Engineer: What makes this site on the Kineococcus alpha/beta hydrolase hard to bind?

Analyst: It mixes opposites. Alanine-rich helix surface and a proline want greasy partners, while nearby arginines and exposed strand backbone want charge or hydrogen bonds. A binder must serve both without crowding itself off the surface.

Engineer: These are the two chains, the second being an 80-residue minibinder.

Target: MSTGFVLRDEGRDGAPVALVLPGRGYDVDQPLLARARAVLLARGWRVRSLAWEGPPPTSTREVRDVGERLCESAPRLLVAKSLTSRLLPLAVERGLPGCWLTPLLHEEEVRAAVSAVAGRAAGAPALLVGGAADESWDSSVARASGHRVVEVPGADHSLEVPGRPEATAAALALVGQELAAFSDRVVAGSGSPP

Starting binder: SEAAEALLILLLAAAEDPQTEEEVESYAELLRQVAETASQEEIEEILERVAEEDEELAERLRERVDIDEVFRERDEREGN

Modelled complex:
Amino acid sequence: MSTGFVLRDEGRDGAPVALVLPGRGYDVDQPLLARARAVLLARGWRVRSLAWEGPPPTSTREVRDVGERLCESAPRLLVAKSLTSRLLPLAVERGLPGCWLTPLLHEEEVRAAVSAVAGRAAGAPALLVGGAADESWDSSVARASGHRVVEVPGADHSLEVPGRPEATAAALALVGQELAAFSDRVVAGSGSPP
Amino acid sequence: SEAAEALLILLLAAAEDPQTEEEVESYAELLRQVAETASQEEIEEILERVAEEDEELAERLRERVDIDEVFRERDEREGN
Repeated sequence: MSTGFVLRDEGRDGAPVALVLPGRGYDVDQPLLARARAVLLARGWRVRSLAWEGPPPTSTREVRDVGERLCESAPRLLVAKSLTSRLLPLAVERGLPGCWLTPLLHEEEVRAAVSAVAGRAAGAPALLVGGAADESWDSSVARASGHRVVEVPGADHSLEVPGRPEATAAALALVGQELAAFSDRVVAGSGSPP
Repeated sequence: SEAAEALLILLLAAAEDPQTEEEVESYAELLRQVAETASQEEIEEILERVAEEDEELAERLRERVDIDEVFRERDEREGN
């Protein structure tokens, strides 16, 4: 029984591939992920976005199975939101760089993957983005990981500051800049011999 | 810069409520991150604007982030 999904490709054929992965109810056209897609396109990535067909996966195993299927096309970067942050263990295992948006740090397997070998020493660089008001976010775990962390004051699980649309727009701009810089480092690191 | 403007808006929103020490440390880290690309003038302006709304928050941020040292170290890395 495989989870149903469709892929949408944007950008130039032959460019490095970034996967942009939705949450349970937060799709790739909603503000945070739409900004991520636009940023990566502007930085020269081919963006491959996933949309669930039918119910999204409900278990970590199902999310991992989807991730293993997607990795067959050799992506060079993951951008994952909430539910799909359950791919952190797979990304660490494969040395696959990732930008993790509102990751489920309250789940043991996700937390352990973020903390493994100081998170970045094993060759899986990460950008962790969370809202200070998000119950799924654990600031102490993120800061101890050794990864670059962007914690947005007042932001919830959608990375929105309730009642403050200007603050929400400011949060998206800050995260977009961080993602652009992170993605540039991923490209530079893969093309350069030591 | 866009990052400096974004940080100011976020900090002004934060200034509407009391902050825990952990929250202030997270705000200080954002300030250091934005300082990687913003000018020293922009960072000082942010802290002055925050002080107008919440002087204690601005003082706690200055205790955690030595602005002169941050920019001196950045200049050394960039060879200035």

Analyst: Nothing here is measured in a lab: the structures are predicted, and each effect is called from the prediction model's own interface score.

Engineer: The first mutant is A6F/L10W, both on the binder's first helix. Ala6 packs on target Ala170, and Leu10 on target Ala167 and Ala171. What do two large aromatics do?

Analyst: They are predicted to be very harmful, so the starting design remains the running best. Neither new side chain has a reliably predicted position. Their bulk may be too much for this close-packed helix surface, though the pair can't be separated.

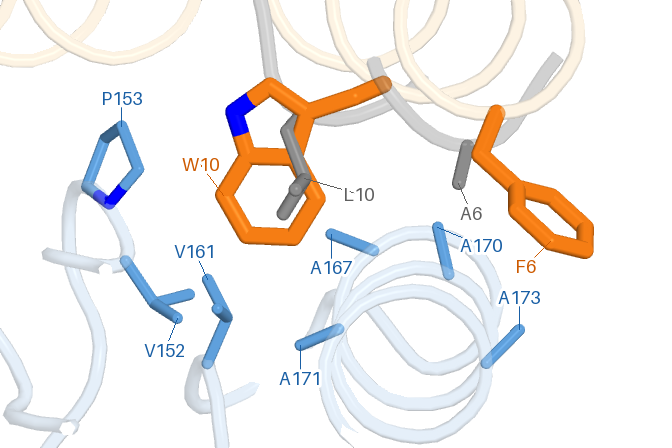
Binder edits A6F and L10W, old side chains gray and new ones orange, near target Ala167, Ala170 and Ala171 in blue. Only one of the repeated predictions is pictured each time, with dashes for its possible hydrogen bonds; the description keeps to bonds found in a majority of the models.

Engineer: Next is I9L/Y27L. Binder Ile9 packs on target Glu166, Ala167 and Ala170; binder Tyr27, on the second helix, packs on target Pro153.

Analyst: The mutant is inferior by the score, and the running best stands. Leu9 keeps only Ala170, while Leu27 still covers Pro153. Binder Glu22 also loses its salt bridge with target Arg143, and binder Leu30 its contact with Pro153. Leucine's different branching may suit position 9 less well, but the edits came together.

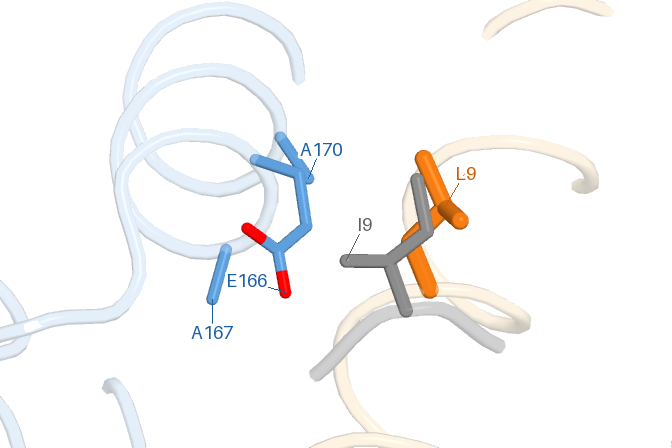
Binder edit I9L beside target Glu166, Ala167 and Ala170.

Engineer: What about A6L/E16Y? Ala6 touches target Ala170, and binder Glu16 forms a salt bridge with target Arg164.

Analyst: This is expected to reduce affinity greatly; the edits are dropped. Leu6 actually gains contacts, reaching target Ala170, Ala173 and Leu174. Tyr16 finds no steady partner, and although binder Asp17 picks up Arg164, Glu22 loses Arg143. A likely factor is that tyrosine has no negative charge to offer Arg164.

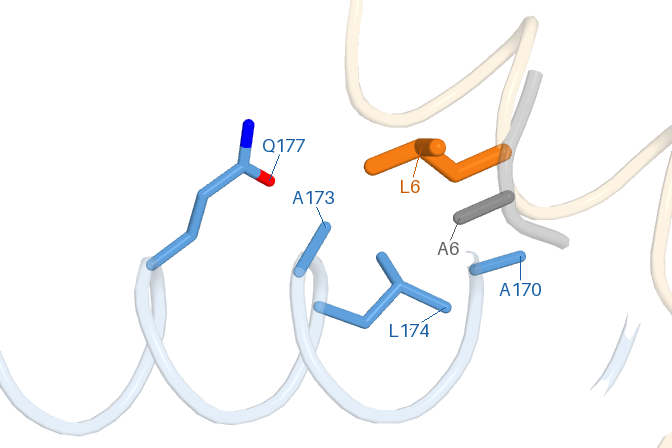
Binder edit A6L beside target Ala170, Ala173 and Leu174.

Engineer: I9N/A14Y puts a polar group at position 9, where Ile9 packs on target Glu166, Ala167 and Ala170. Ala14 only grazes target Pro153.

Analyst: The predicted effect is strongly negative, and the running best is unchanged. The binder shifts. Tyr14 hydrogen-bonds to the backbone of Pro153 and packs on target Val161 and Ala167, but Asn9 scarcely meets Ala170, and Glu16 and Glu22 both lose their arginine salt bridges. Polar asparagine is probably a poor replacement for isoleucine against the alanines.

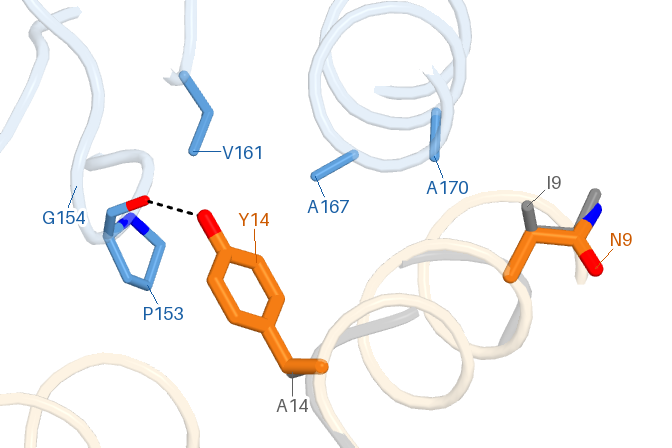
Binder edits I9N and A14Y near target Pro153, Val161, Ala167 and Ala170, with the old binder laid onto the new pose.

Engineer: Now V24L/Q33G, on the second helix. Val24 has no steady target contact. Gln33 packs on target Arg148 and hydrogen-bonds to the backbone of target Val149.

Analyst: The score puts it below the running best, which stays. Leu24 still touches nothing steadily. Gly33 leaves only faint contacts with target Arg148, Gln177 and Glu178, and binder Glu36 loses its salt bridge with Arg148. Glycine has no side chain to replace glutamine's hydrogen bond, which probably contributes.

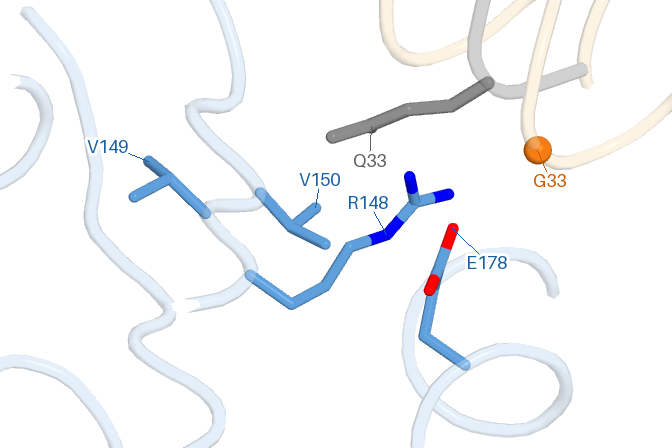
Binder edit Q33G beside target Arg148, Val149 and Glu178.

Engineer: A6N/E25D is a gentler pair. Ala6 packs on target Ala170; Glu25, on the second helix, has no steady contact.

Analyst: It is expected to enhance affinity, so both edits carry forward in a new running best. Asn6 packs on target Ala170 and Leu174, and Asp25 forms a salt bridge with target Arg143. That added charge pairing is a plausible source of the gain, but nothing isolates it from A6N.

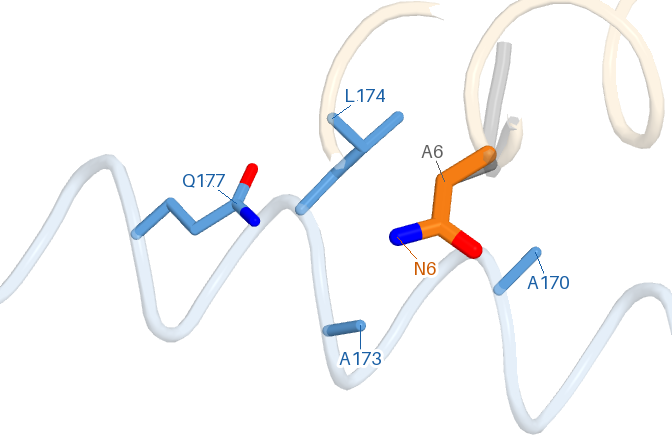
Binder edit A6N beside target Ala170, Ala173 and Leu174.

Engineer: On that background comes L10N/E22F. Leu10 now packs on target Pro153, Ala167, Ala171 and Leu174, while Glu22, in the loop between the helices, barely meets target Ser139, Ser140 and Arg143.

Analyst: The predicted effect is negative, and the running best holds. The binder adopts a different pose: Asn10 hydrogen-bonds to target Arg35, Gln177 and the backbone of Ala173, while Phe22 packs on target Pro165 and Glu166. Asparagine likely cannot replace leucine's greasy contacts, even with several hydrogen bonds of its own.

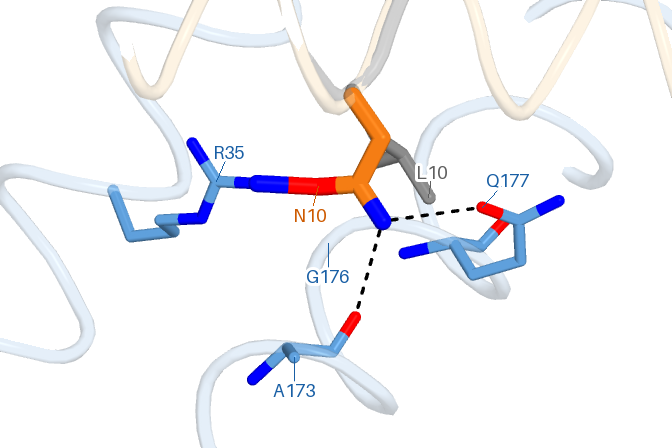
Binder edit L10N near target Arg35, Ala173, Gly176 and Gln177, with the old binder laid onto the new pose.

Engineer: E22Q/Y27V changes the loop and second helix. Glu22 has those same faint contacts, and Tyr27 packs on target Pro153.

Analyst: This mutant is superior by the score and becomes the running best with both edits. Gln22 packs on target Ser139, and Val27 keeps Pro153. Binder Asp17 gains a salt bridge with target Arg164, while Ile9 loses Ala167. Perhaps the smaller Val27 fits more easily, but the contacts don't settle which edit helps.

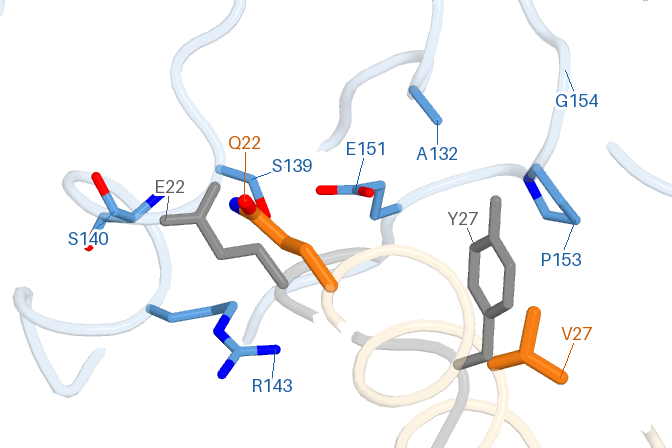
Binder edits E22Q and Y27V near target Ser139, Arg143 and Pro153.

Engineer: Then L10I/Q22M. Leu10 packs on target Ala167, Ala170, Ala171 and Leu174; Gln22 packs on target Ser139.

Analyst: Predicted to be helpful, and both edits are kept. Ile10 packs on target Pro153, Ala170 and Ala171, and Met22 moves onto Pro153. Binder Glu2 gains a hydrogen bond to target Gln177, though Asn6 loses Leu174. Greasy methionine against proline may help, but the two edits aren't separated.

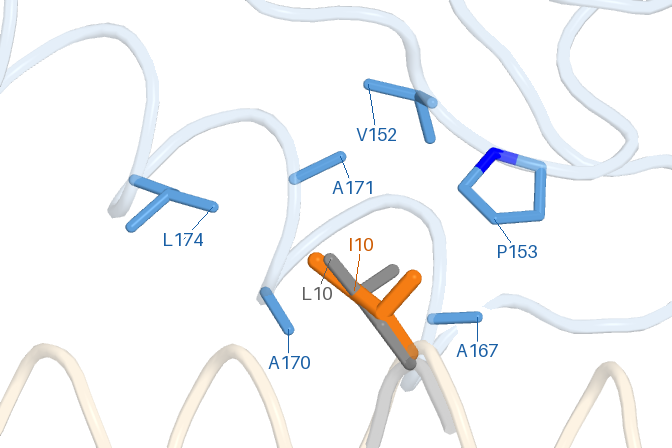
Binder edit L10I beside target Pro153, Ala170, Ala171 and Leu174.

Engineer: Does N6W/A13E add to this? Asn6 packs on target Ala170, and binder Ala13, on the first helix, packs on target Arg164.

Analyst: It is predicted to be severely harmful, so the running best remains. Neither Trp6 nor Glu13 can be placed with confidence. Tryptophan's bulk at position 6 is a reasonable suspect, but Glu13 can't be cleared.

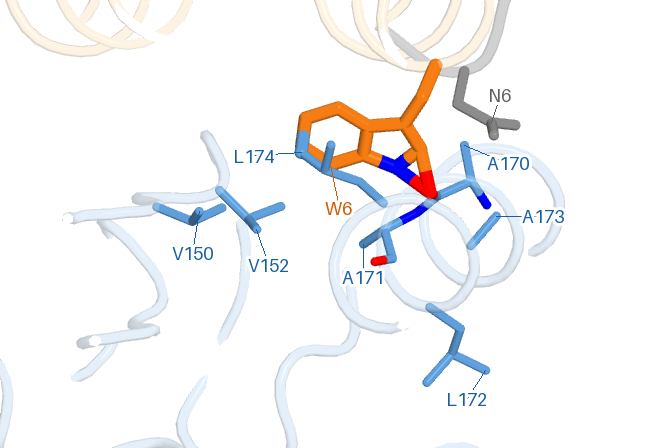
Binder edit N6W near target Ala170, Ala173 and Leu174.

Engineer: A14Y/D25G revisits tyrosine at 14, where Ala14 barely reaches target Pro153. Asp25 packs on target Arg143.

Analyst: A large loss of affinity is expected; neither edit is kept. Tyr14 does pack on Pro153, but Gly25 hardly touches Arg143, and Glu2 loses Gln177. Removing the acid beside Arg143 probably hurts, without excusing Tyr14.

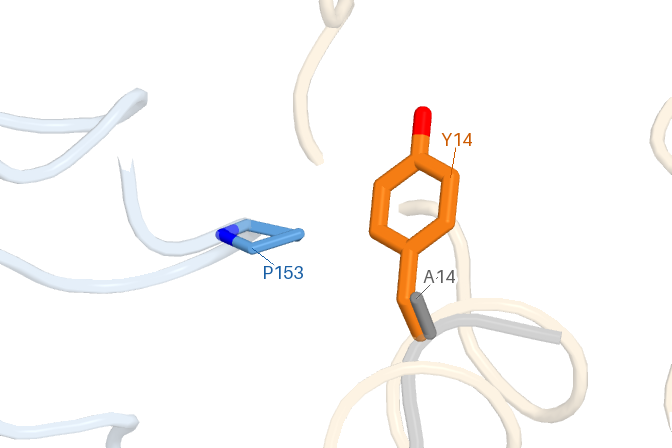
Binder edit A14Y beside target Pro153.

Engineer: And N6Y/D25M? The old residues are Asn6 on target Ala170 and Asp25 on target Arg143.

Analyst: The score drops far below the running best, which stays. Neither Tyr6 nor Met25 has a trustworthy position. Met25 cannot offer Arg143 a negative charge, a likely part of the problem, though Tyr6 may share the blame.

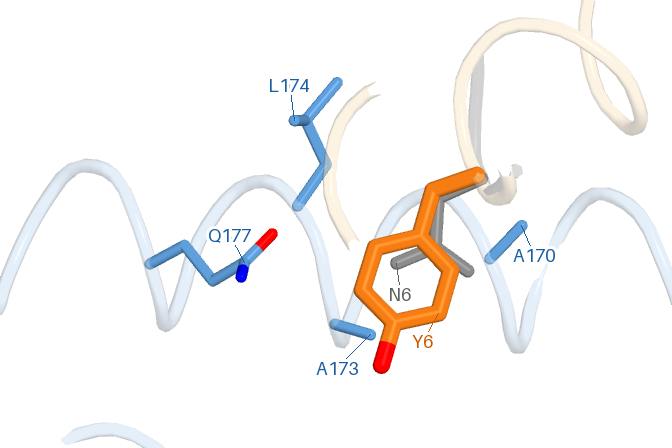
Binder edit N6Y near target Ala170, Ala173 and Leu174.

Engineer: L11I/E21D looks conservative. Leu11 barely touches target Pro153. Glu21, in the loop, packs on target Ala133 and shares a backbone-to-backbone hydrogen bond with target Gly154.

Analyst: Predicted to be harmless, with no real change, so the running best is kept. Ile11 has no steady contact. Asp21 packs on target Ala132 and Ala133 and keeps the Gly154 bond, which may be why the swap is tolerated.

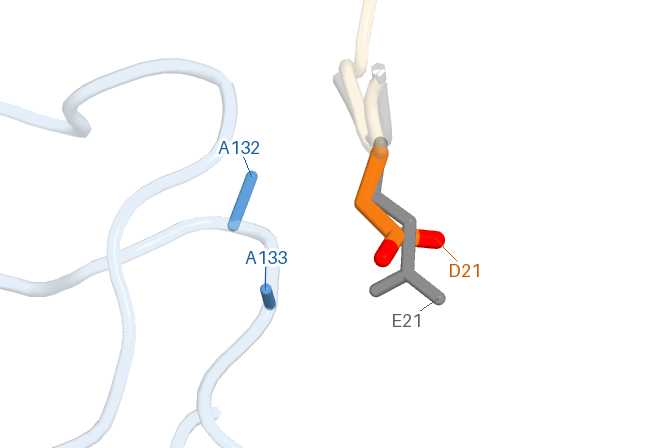
Binder edit E21D beside target Ala132 and Ala133.

Engineer: E2D/E21S trims two acids. Glu2 packs on and hydrogen-bonds to target Gln177; Glu21 makes the contacts just described.

Analyst: Again the predicted effect is neutral, and the running best stays. Asp2 barely reaches Gln177, while Ser21 packs on Ala132 and Ala133 and retains the backbone bond. The Glu2 contact therefore seems to carry little weight.

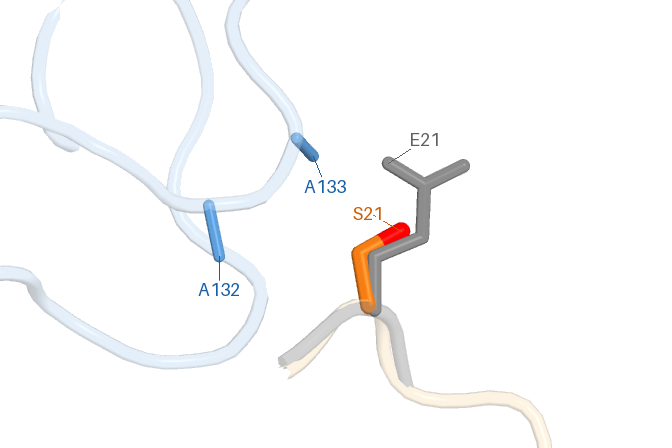
Binder edit E21S beside target Ala132 and Ala133.

Engineer: L30R/Q33E puts charge on the second helix. Leu30 packs on target Val150; Gln33 packs on target Arg148 and hydrogen-bonds to the backbone of Val149.

Analyst: It is expected to reduce affinity sharply, and the running best is unchanged. Neither Arg30 nor Glu33 is confidently placed. A charged arginine is probably a poor match for Val150, though Glu33's share is unknown.

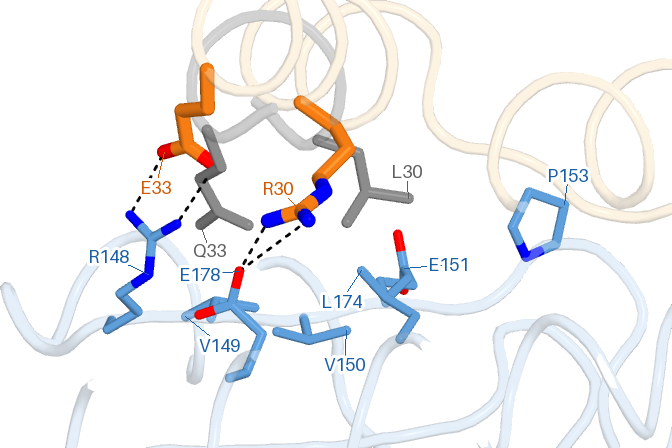
Binder edits L30R and Q33E near target Arg148, Val149 and Val150.

Engineer: Which design comes out on top?

Analyst: The one carrying A6N, L10I, E22M, E25D and Y27V. It is predicted to be far superior to the start, though whether it truly binds is unknown.

Final binder: SEAAENLLIILLAAAEDPQTEMEVDSVAELLRQVAETASQEEIEEILERVAEEDEELAERLRERVDIDEVFRERDEREGN

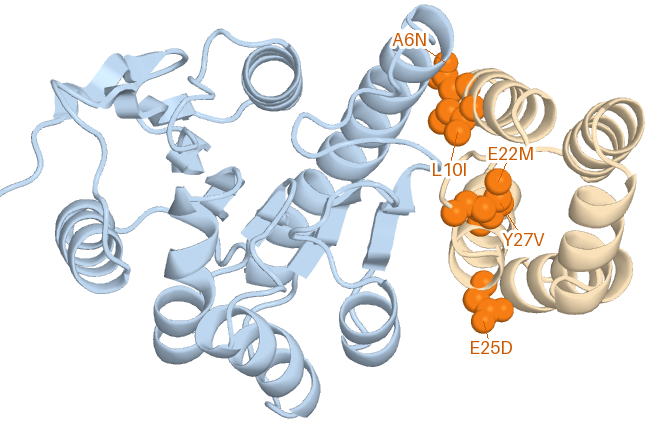
The whole final complex, target pale blue and binder pale orange, with side chains that differ from the start as orange spheres.

Engineer: So what does this target want from a binder?

Analyst: The predictions favor a greasy first-helix face: isoleucine at 9 and isoleucine or leucine at 10, against the target's alanines, with asparagine avoided at both. Position 6 favors small asparagine; every mutant with a larger greasy or aromatic residue there scores far worse, always alongside a second edit. Tyrosine at 14 also fares badly in both its pairings.

For the arginines, they favor keeping Glu16 near Arg164, Asp25 near Arg143 and Glu36 near Arg148. On the second helix, Leu30 against Val150 and Gln33 at the Val149 backbone look worth preserving. Methionine at 22 and valine at 27 belong to the best design, but their separate value is unproven. Positions 2 and 21 look forgiving, at least for the small changes tried.